# Designing an antibody against Cas2

The target is the CRISPR-associated endoribonuclease Cas2 from Paenibacillaceae: MPGRRYYLVCYDIMEPRRWRQCYKLLHGYGERIQYSIFKCRLTEKQLAELRWKLVKVLNRDEDRLLITPIHPDDLSRIFLLNMPDITEDSQDSFVLV

The starting antibody Fv, with VH and VL each numbered sequentially: VH: QVQLQESGPGLVKPSETLSLTCSISGVSDDIPFFSWIRQSPGKGLEWIGYILRNGHANYNPSLKSRLTISVDTSKNQFSLKITSVTAADTAVYYCASEEMVGVTELVYWGQGTPVTVSS VL: EIVLTQSPATLSVSPGGRASLSCRASQSVDDDFSWYQQKPGQAPRLVIYGASSRATDISPRFSGSRSGTDFNLTISRMQSGDFAVYFCQQDYSYPYTFGQGTKLEIK

Computed backbone of the complex, before any changes:
Amino acid sequence: MPGRRYYLVCYDIMEPRRWRQCYKLLHGYGERIQYSIFKCRLTEKQLAELRWKLVKVLNRDEDRLLITPIHPDDLSRIFLLNMPDITEDSQDSFVLV
Amino acid sequence: QVQLQESGPGLVKPSETLSLTCSISGVSDDIPFFSWIRQSPGKGLEWIGYILRNGHANYNPSLKSRLTISVDTSKNQFSLKITSVTAADTAVYYCASEEMVGVTELVYWGQGTPVTVSS
Amino acid sequence: EIVLTQSPATLSVSPGGRASLSCRASQSVDDDFSWYQQKPGQAPRLVIYGASSRATDISPRFSGSRSGTDFNLTISRMQSGDFAVYFCQQDYSYPYTFGQGTKLEIK
């Protein structure tokens, strides 16, 4: 059964026009948590759609893209230092060491 | 607010190297691209190149063989070198950058520094 | 290399009037197109990006549009601070290029 999962989308883009296109695309699917990192909550269909759009924009020779799922059970294991609270949909998450 | 300021010699002899530095102040951690542009009466505004924080740079093909752009993240500076200069390199040189997030067009500009190539 | 041709070279407009500046690209640049304003002794200032979006703190009197490879900047109710040189720019294709400028002067 398709459900939504959290994904981190990390990118490194070497050209301003492609950077603008990539940023606009990702802003439609998730929220930016750092300079080149988005957190997205997507179904598998939405992930496939996003991946296809990004690959169409990116230069395969010089740009980089990493997409990794994050299981909900692993959100409490994320270590954050000077980061916005991104570990859940609710406010005031705290990183336990 | 990001602020940019060019510095370097205003007079360079022919065949020598033009060398400029752009100092960045304010909150700039989210700005990916830093650019050099020059302006001359003969050619108007001309894009020279850009650099990313990771050191990746792209250059105008007409200048590429003589051109180096570099970044020093520890000093929050980026620099421009043009070797083997001629009178055609006489211009006002600007450094510029986009706004912090979402707009990659050149929003922040330095005041410009005139460079004359003369013997 | 994409050539941007601006017209007219000089445009005279009375204060309170309306100015229309044109820029033609030698090929398609989609909406990767910007307008800059430059006053004497100053750096260029971004006015319009994405063909039609106003930059931060730019008056709604400034409007940009595209029809194919033809781009226009319109300034309504001209004020003293609007008389300057205007440049178009494409950042669609490497190398990025600027138009030669249109001088907007008081009639």

However believable they look, all structures and binding effects here are computed predictions, not measurements.

## Around target Arg17, Arg20 and Tyr35

What happens when VH Glu105, in CDR-H3, changes to Gln?

Prediction: Expected affinity is about the same, so the starting design remains the baseline. Glu105 only grazes target Arg20, and neutral Gln makes no lasting contact. The charge appears to contribute little in this pose.

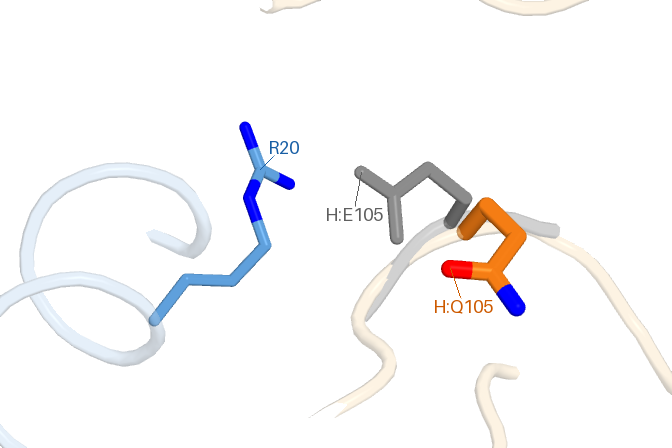
VH Glu105 to Gln beside target Arg20, with the old side chain gray, the new one orange and target residues blue. Here and below, any dashes link polar atoms that lie close in one sampled model; the text counts only contacts that most of the models share.

How does VH Pro32 to Gly, in CDR-H1, fare?

Prediction: Modelled binding hardly shifts, and the baseline stays. Pro32 rests against target Trp19 and Tyr35, whereas Gly merely brushes Tyr35. VL Asp32 also loses its salt bridge to target Arg20. Neither loss seems decisive.

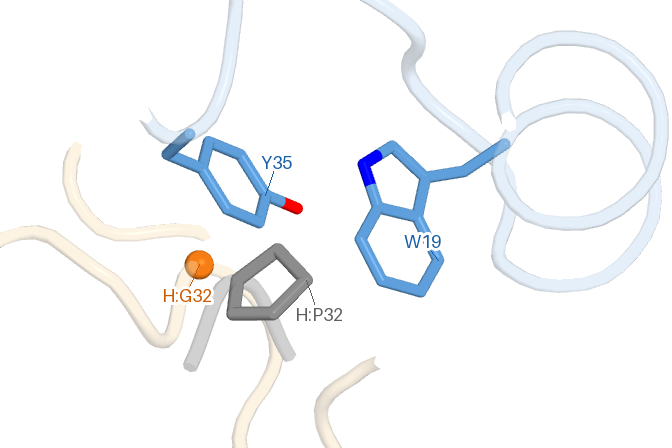
VH Pro32 to Gly, with target Trp19 and Tyr35.

What about VH Asp30 to Pro in CDR-H1, together with VL Asp32 to His in CDR-L1?

Prediction: The variant is predicted to bind about as tightly and is not kept. VH Pro30 lies against target Tyr35, while VH Asp29 takes over the salt bridge Asp30 made to target Arg32. VL His32 still leans on target Arg17 but lacks Asp's salt bridges to Arg17 and Arg20. VH Phe33 loses packing, while VH Pro32 and Arg53 gain contacts with Tyr35, so gains and losses may cancel.

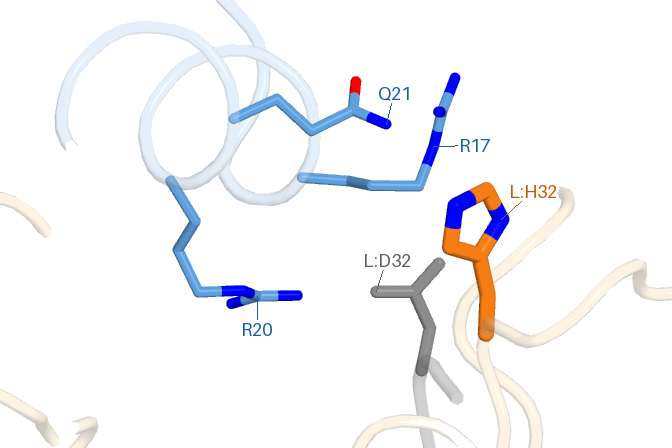
VL Asp32 to His, with target Arg17, Arg20 and Gln21.

What does VL Tyr92 to Arg do in CDR-L3?

Prediction: Predicted affinity holds level, and Tyr stays. Tyr92 packs against target Arg17 and hydrogen-bonds to it through the backbone. Arg keeps only the packing and brings like charges together. VL Asp32 loses its bridge to target Arg20, but new VH contacts with target Tyr23 and Tyr35 may compensate.

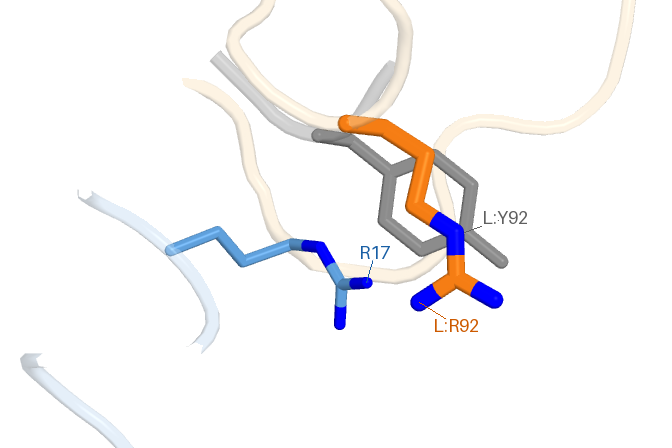
VL Tyr92 to Arg, with target Arg17.

## CDR-H1, CDR-H3 and CDR-L3

What follows from VH Ile31 to Lys in CDR-H1, plus VH Met100 to Leu in CDR-H3?

Prediction: The pair is expected to enhance affinity and becomes the baseline. Ile31 only skims target Tyr35, and Lys31, Met100 and Leu100 have no consistent target contact. VH Asp30 even loses its salt bridge to target Arg32. The contacts do not explain the gain, and neither change can be credited alone.

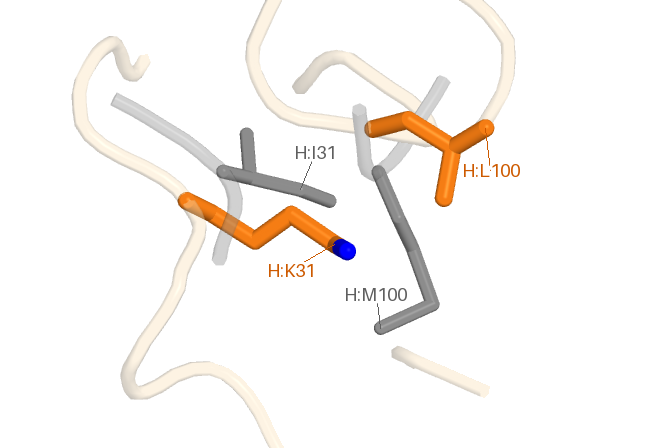
VH Ile31 to Lys and VH Met100 to Leu, with no target residue near enough to draw.

How does the design respond to VL Tyr94 to Lys, in CDR-L3?

Prediction: It is predicted to bind more tightly, and Lys94 joins the baseline. Tyr lies against target Glu15; Lys preserves that packing and adds a salt bridge. Matching the charge probably outweighs the hydrogen bond that VL Tyr96 loses to the same glutamate.

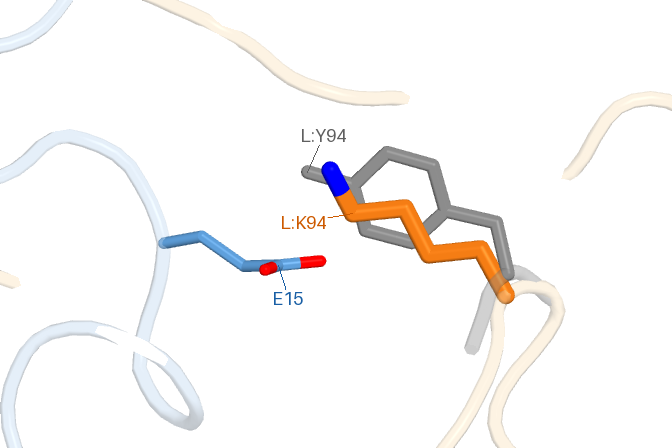
VL Tyr94 to Lys, with target Glu15.

What if VH Lys31 changes to Arg and VL Asp91, in CDR-L3, to Ser?

Prediction: By the model, binding is about equally likely, so neither change is kept. Arg31 just reaches target Tyr35. Ser91 replaces Asp's salt bridge to target Arg20 with side-chain and backbone hydrogen bonds, suggesting that a neutral polar partner can serve here. VL Lys94 loses its bridge to target Glu15 without an evident net cost.

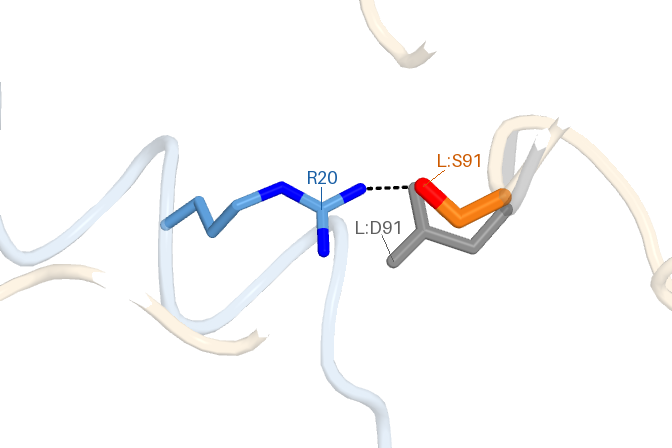
VL Asp91 to Ser, with target Arg20.

What comes of combining VH Leu100 to Arg with VL Tyr92 to Gly?

Prediction: The combination is predicted to diminish binding and is dropped. Leu and Arg at VH 100 both only graze target Tyr35, while Gly92 gives up Tyr's packing against target Arg17. VH Pro32 and Thr104 lose packing too, and VL Lys94's bridge to target Glu15 gives way to a hydrogen bond from VL Tyr96. Reduced packing is a plausible cause, but the two changes cannot be separated.

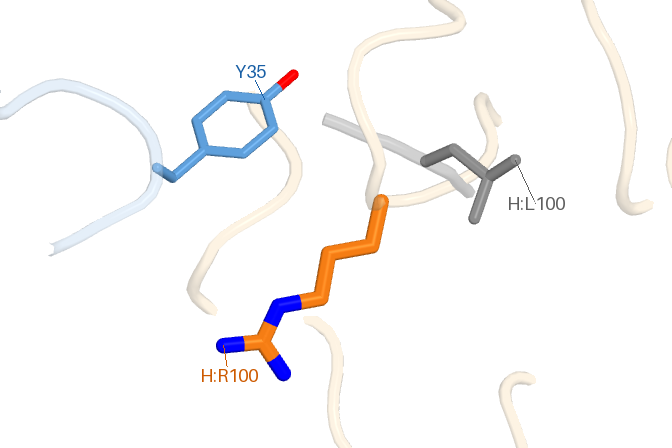
VH Leu100 to Arg, with target Tyr35.

And VL Tyr92 to Asp, on its own?

Prediction: Predicted affinity decreases, so Tyr remains. Asp forms a salt bridge with target Arg17 but gives up the packing. Since Arg, which keeps that packing, is tolerated here, a large side chain lying along Arg17 seems to matter more than an opposite charge.

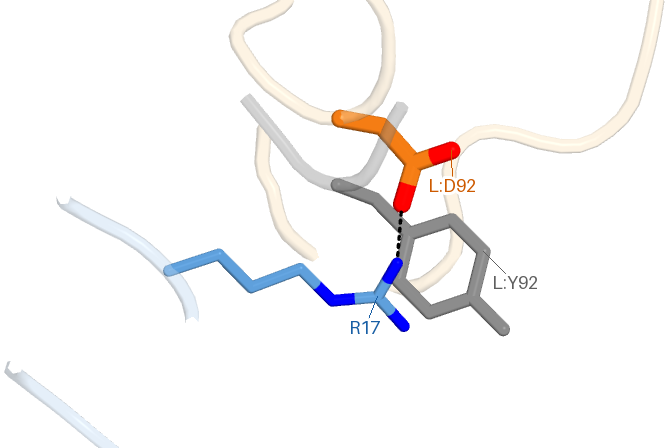
VL Tyr92 to Asp, with target Arg17.

## Around target Pro16, Trp19 and Arg32

What is the effect of VH Asp30 to Gly?

Prediction: This change is predicted to boost binding and enters the baseline. Asp30 now sits against target Tyr35, which Gly scarcely reaches. Its neighbor VH Lys31 gains a salt bridge to target Asp12 and packing on Trp19, while VH Glu98 pairs with target Arg20. VH Pro32, Phe33 and Thr104 lose some packing. Glycine's flexibility may let the loop bring Lys31 into place.

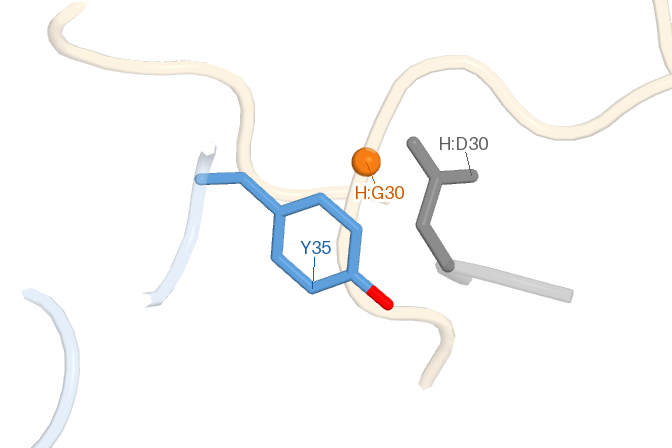
VH Asp30 to Gly, with target Tyr35 and the old binder laid onto the new pose.

How does VH Val101 to Asp, in CDR-H3, turn out?

Prediction: The variant is predicted to bind more weakly and is set aside. Val has no stable contact, and Asp gains a salt bridge to target Arg32. However, VH Lys31 loses target Asp12 and Trp19, and VH Glu98 loses Arg20. VH Pro32 and Phe33 regain packing, but apparently too little to offset those losses.

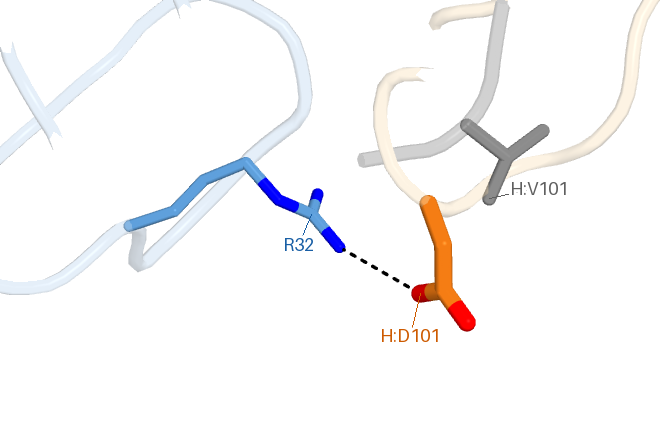
VH Val101 to Asp, with target Arg32.

What happens with VL Tyr96 to Asn, in CDR-L3?

Prediction: The model finds it less likely to bind, and the baseline stands. Tyr96 lightly touches target Glu15 and Pro16; the smaller Asn makes no steady contact. VH Lys31 and Glu98 lose the same contacts as in the previous variant, while VH Pro32 and Phe33 gain packing. The ring may support the pose indirectly.

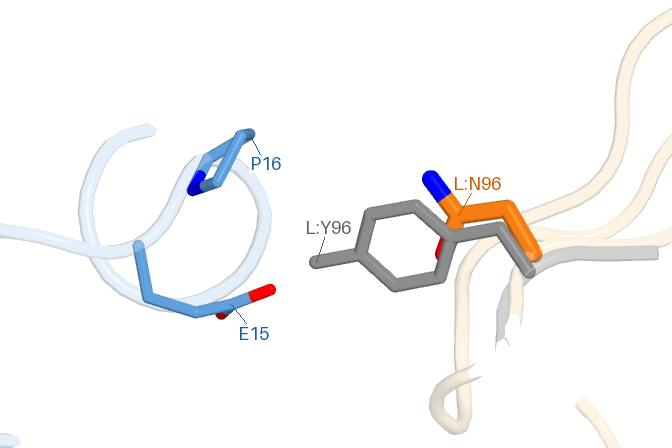
VL Tyr96 to Asn, with target Glu15 and Pro16.

What does VH Glu98 to Leu do in CDR-H3?

Prediction: Predicted affinity increases, and Leu98 is carried forward. Glu's salt bridge to target Arg20 is exchanged for packing against target Pro16, whose nonpolar ring suits leucine. VL Tyr92 gains a backbone hydrogen bond to target Arg17, while VL Asp30 and Asp32 lose their bridges to it. Hydrophobic contact appears to be worth more here than the charge pairs.

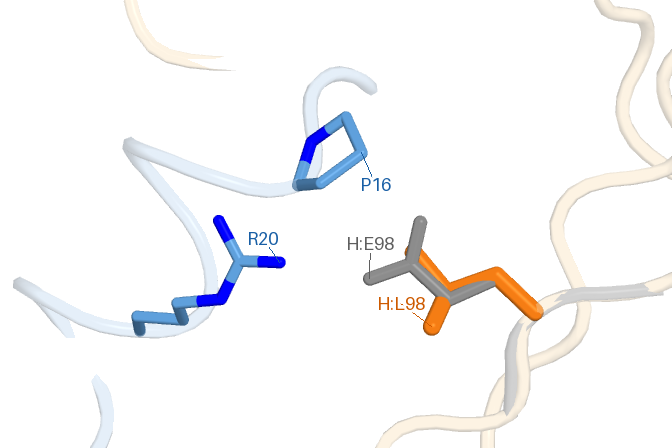
VH Glu98 to Leu, with target Pro16 and Arg20.

## CDR-H2 and CDR-H3

How does VH Asn58 to Gln, in CDR-H2, compare?

Prediction: Expected affinity is essentially unchanged, and Asn stays. Asn brushes target Met14, the longer Gln brushes target Glu62, and VH His56 loses its hydrogen bond to Glu62. Position 58 seems peripheral.

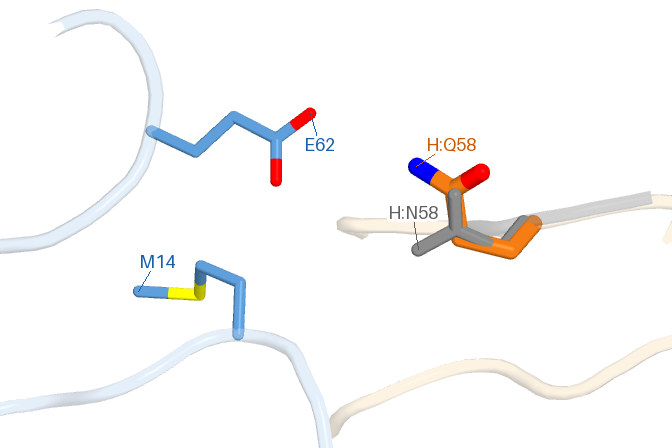
VH Asn58 to Gln, with target Met14 and Glu62.

What does VH Val101 to Asp do on the current baseline?

Prediction: It is expected to enhance affinity and is adopted. Val again has no stable contact, while Asp101 makes a backbone hydrogen bond to target Arg32. VH Val103 loses packing on target Tyr23, but this time VH Lys31 keeps its contacts. The baseline differs from the earlier attempt only by VH Leu98, so the value of Asp101 evidently depends on that neighbor.

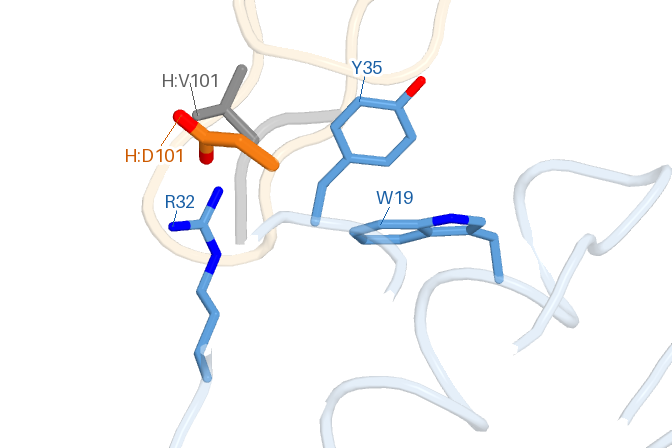
VH Val101 to Asp, with target Trp19, Arg32 and Tyr35.

What about VH Leu52 to Pro, in CDR-H2?

Prediction: This change is expected to reduce affinity, so Leu is retained. Both residues pack against target Met14, which gains VH Phe33 as a partner but loses VH His56. VH Lys31 loses its packing on target Trp19 and its hydrogen bond to the backbone of Ile13. Proline's constrained backbone may disturb the neighboring loops.

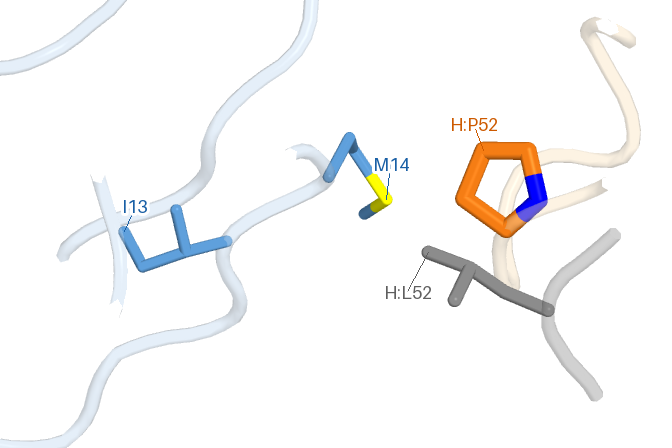
VH Leu52 to Pro, with target Ile13 and Met14.

## The whole interface

The best design carries VH Gly30, Lys31, Leu98, Leu100 and Asp101, plus VL Lys94. It is predicted to bind far more tightly than the start, with a confidently modelled interface.

Its sequence: VH: QVQLQESGPGLVKPSETLSLTCSISGVSDGKPFFSWIRQSPGKGLEWIGYILRNGHANYNPSLKSRLTISVDTSKNQFSLKITSVTAADTAVYYCASLELDGVTELVYWGQGTPVTVSS VL: EIVLTQSPATLSVSPGGRASLSCRASQSVDDDFSWYQQKPGQAPRLVIYGASSRATDISPRFSGSRSGTDFNLTISRMQSGDFAVYFCQQDYSKPYTFGQGTKLEIK

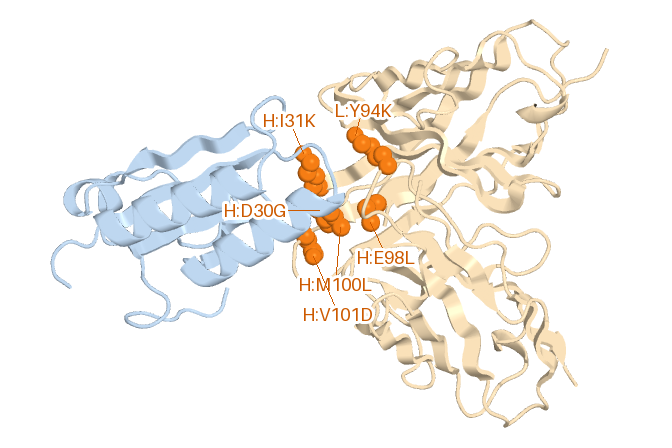
The final complex, with the target pale blue, the binder pale orange and side chains that differ from the start as orange spheres.

The predictions favor hydrophobic and aromatic cover for target Met14, Pro16 and Trp19. VH Leu52 and His56 meet Met14, VH Phe33, Tyr50, Leu98 and Leu100 surround Pro16, and Leu100 also reaches Trp19. Tyr50 adds a hydrogen bond to the Met14 backbone.

They also favor lysines facing the target's acids: VL Lys94 at Glu15, and VH Lys31, preceded by a flexible Gly30, at Asp12. Lys31 also engages target Ile13, Trp19 and Tyr35. Target Arg20 pairs with VH Glu105, VL Asp32 and VL Asp91, though each looks replaceable in the variants tried. Target Arg17 suits a large side chain at VL 92, and target Arg32 suits VH Asp101 once Leu98 is present.

The predictions disfavor small side chains at VL 92 and 96, proline at VH 52, and salt bridges gained at the expense of packing on target Arg17 or of VH Lys31's contacts.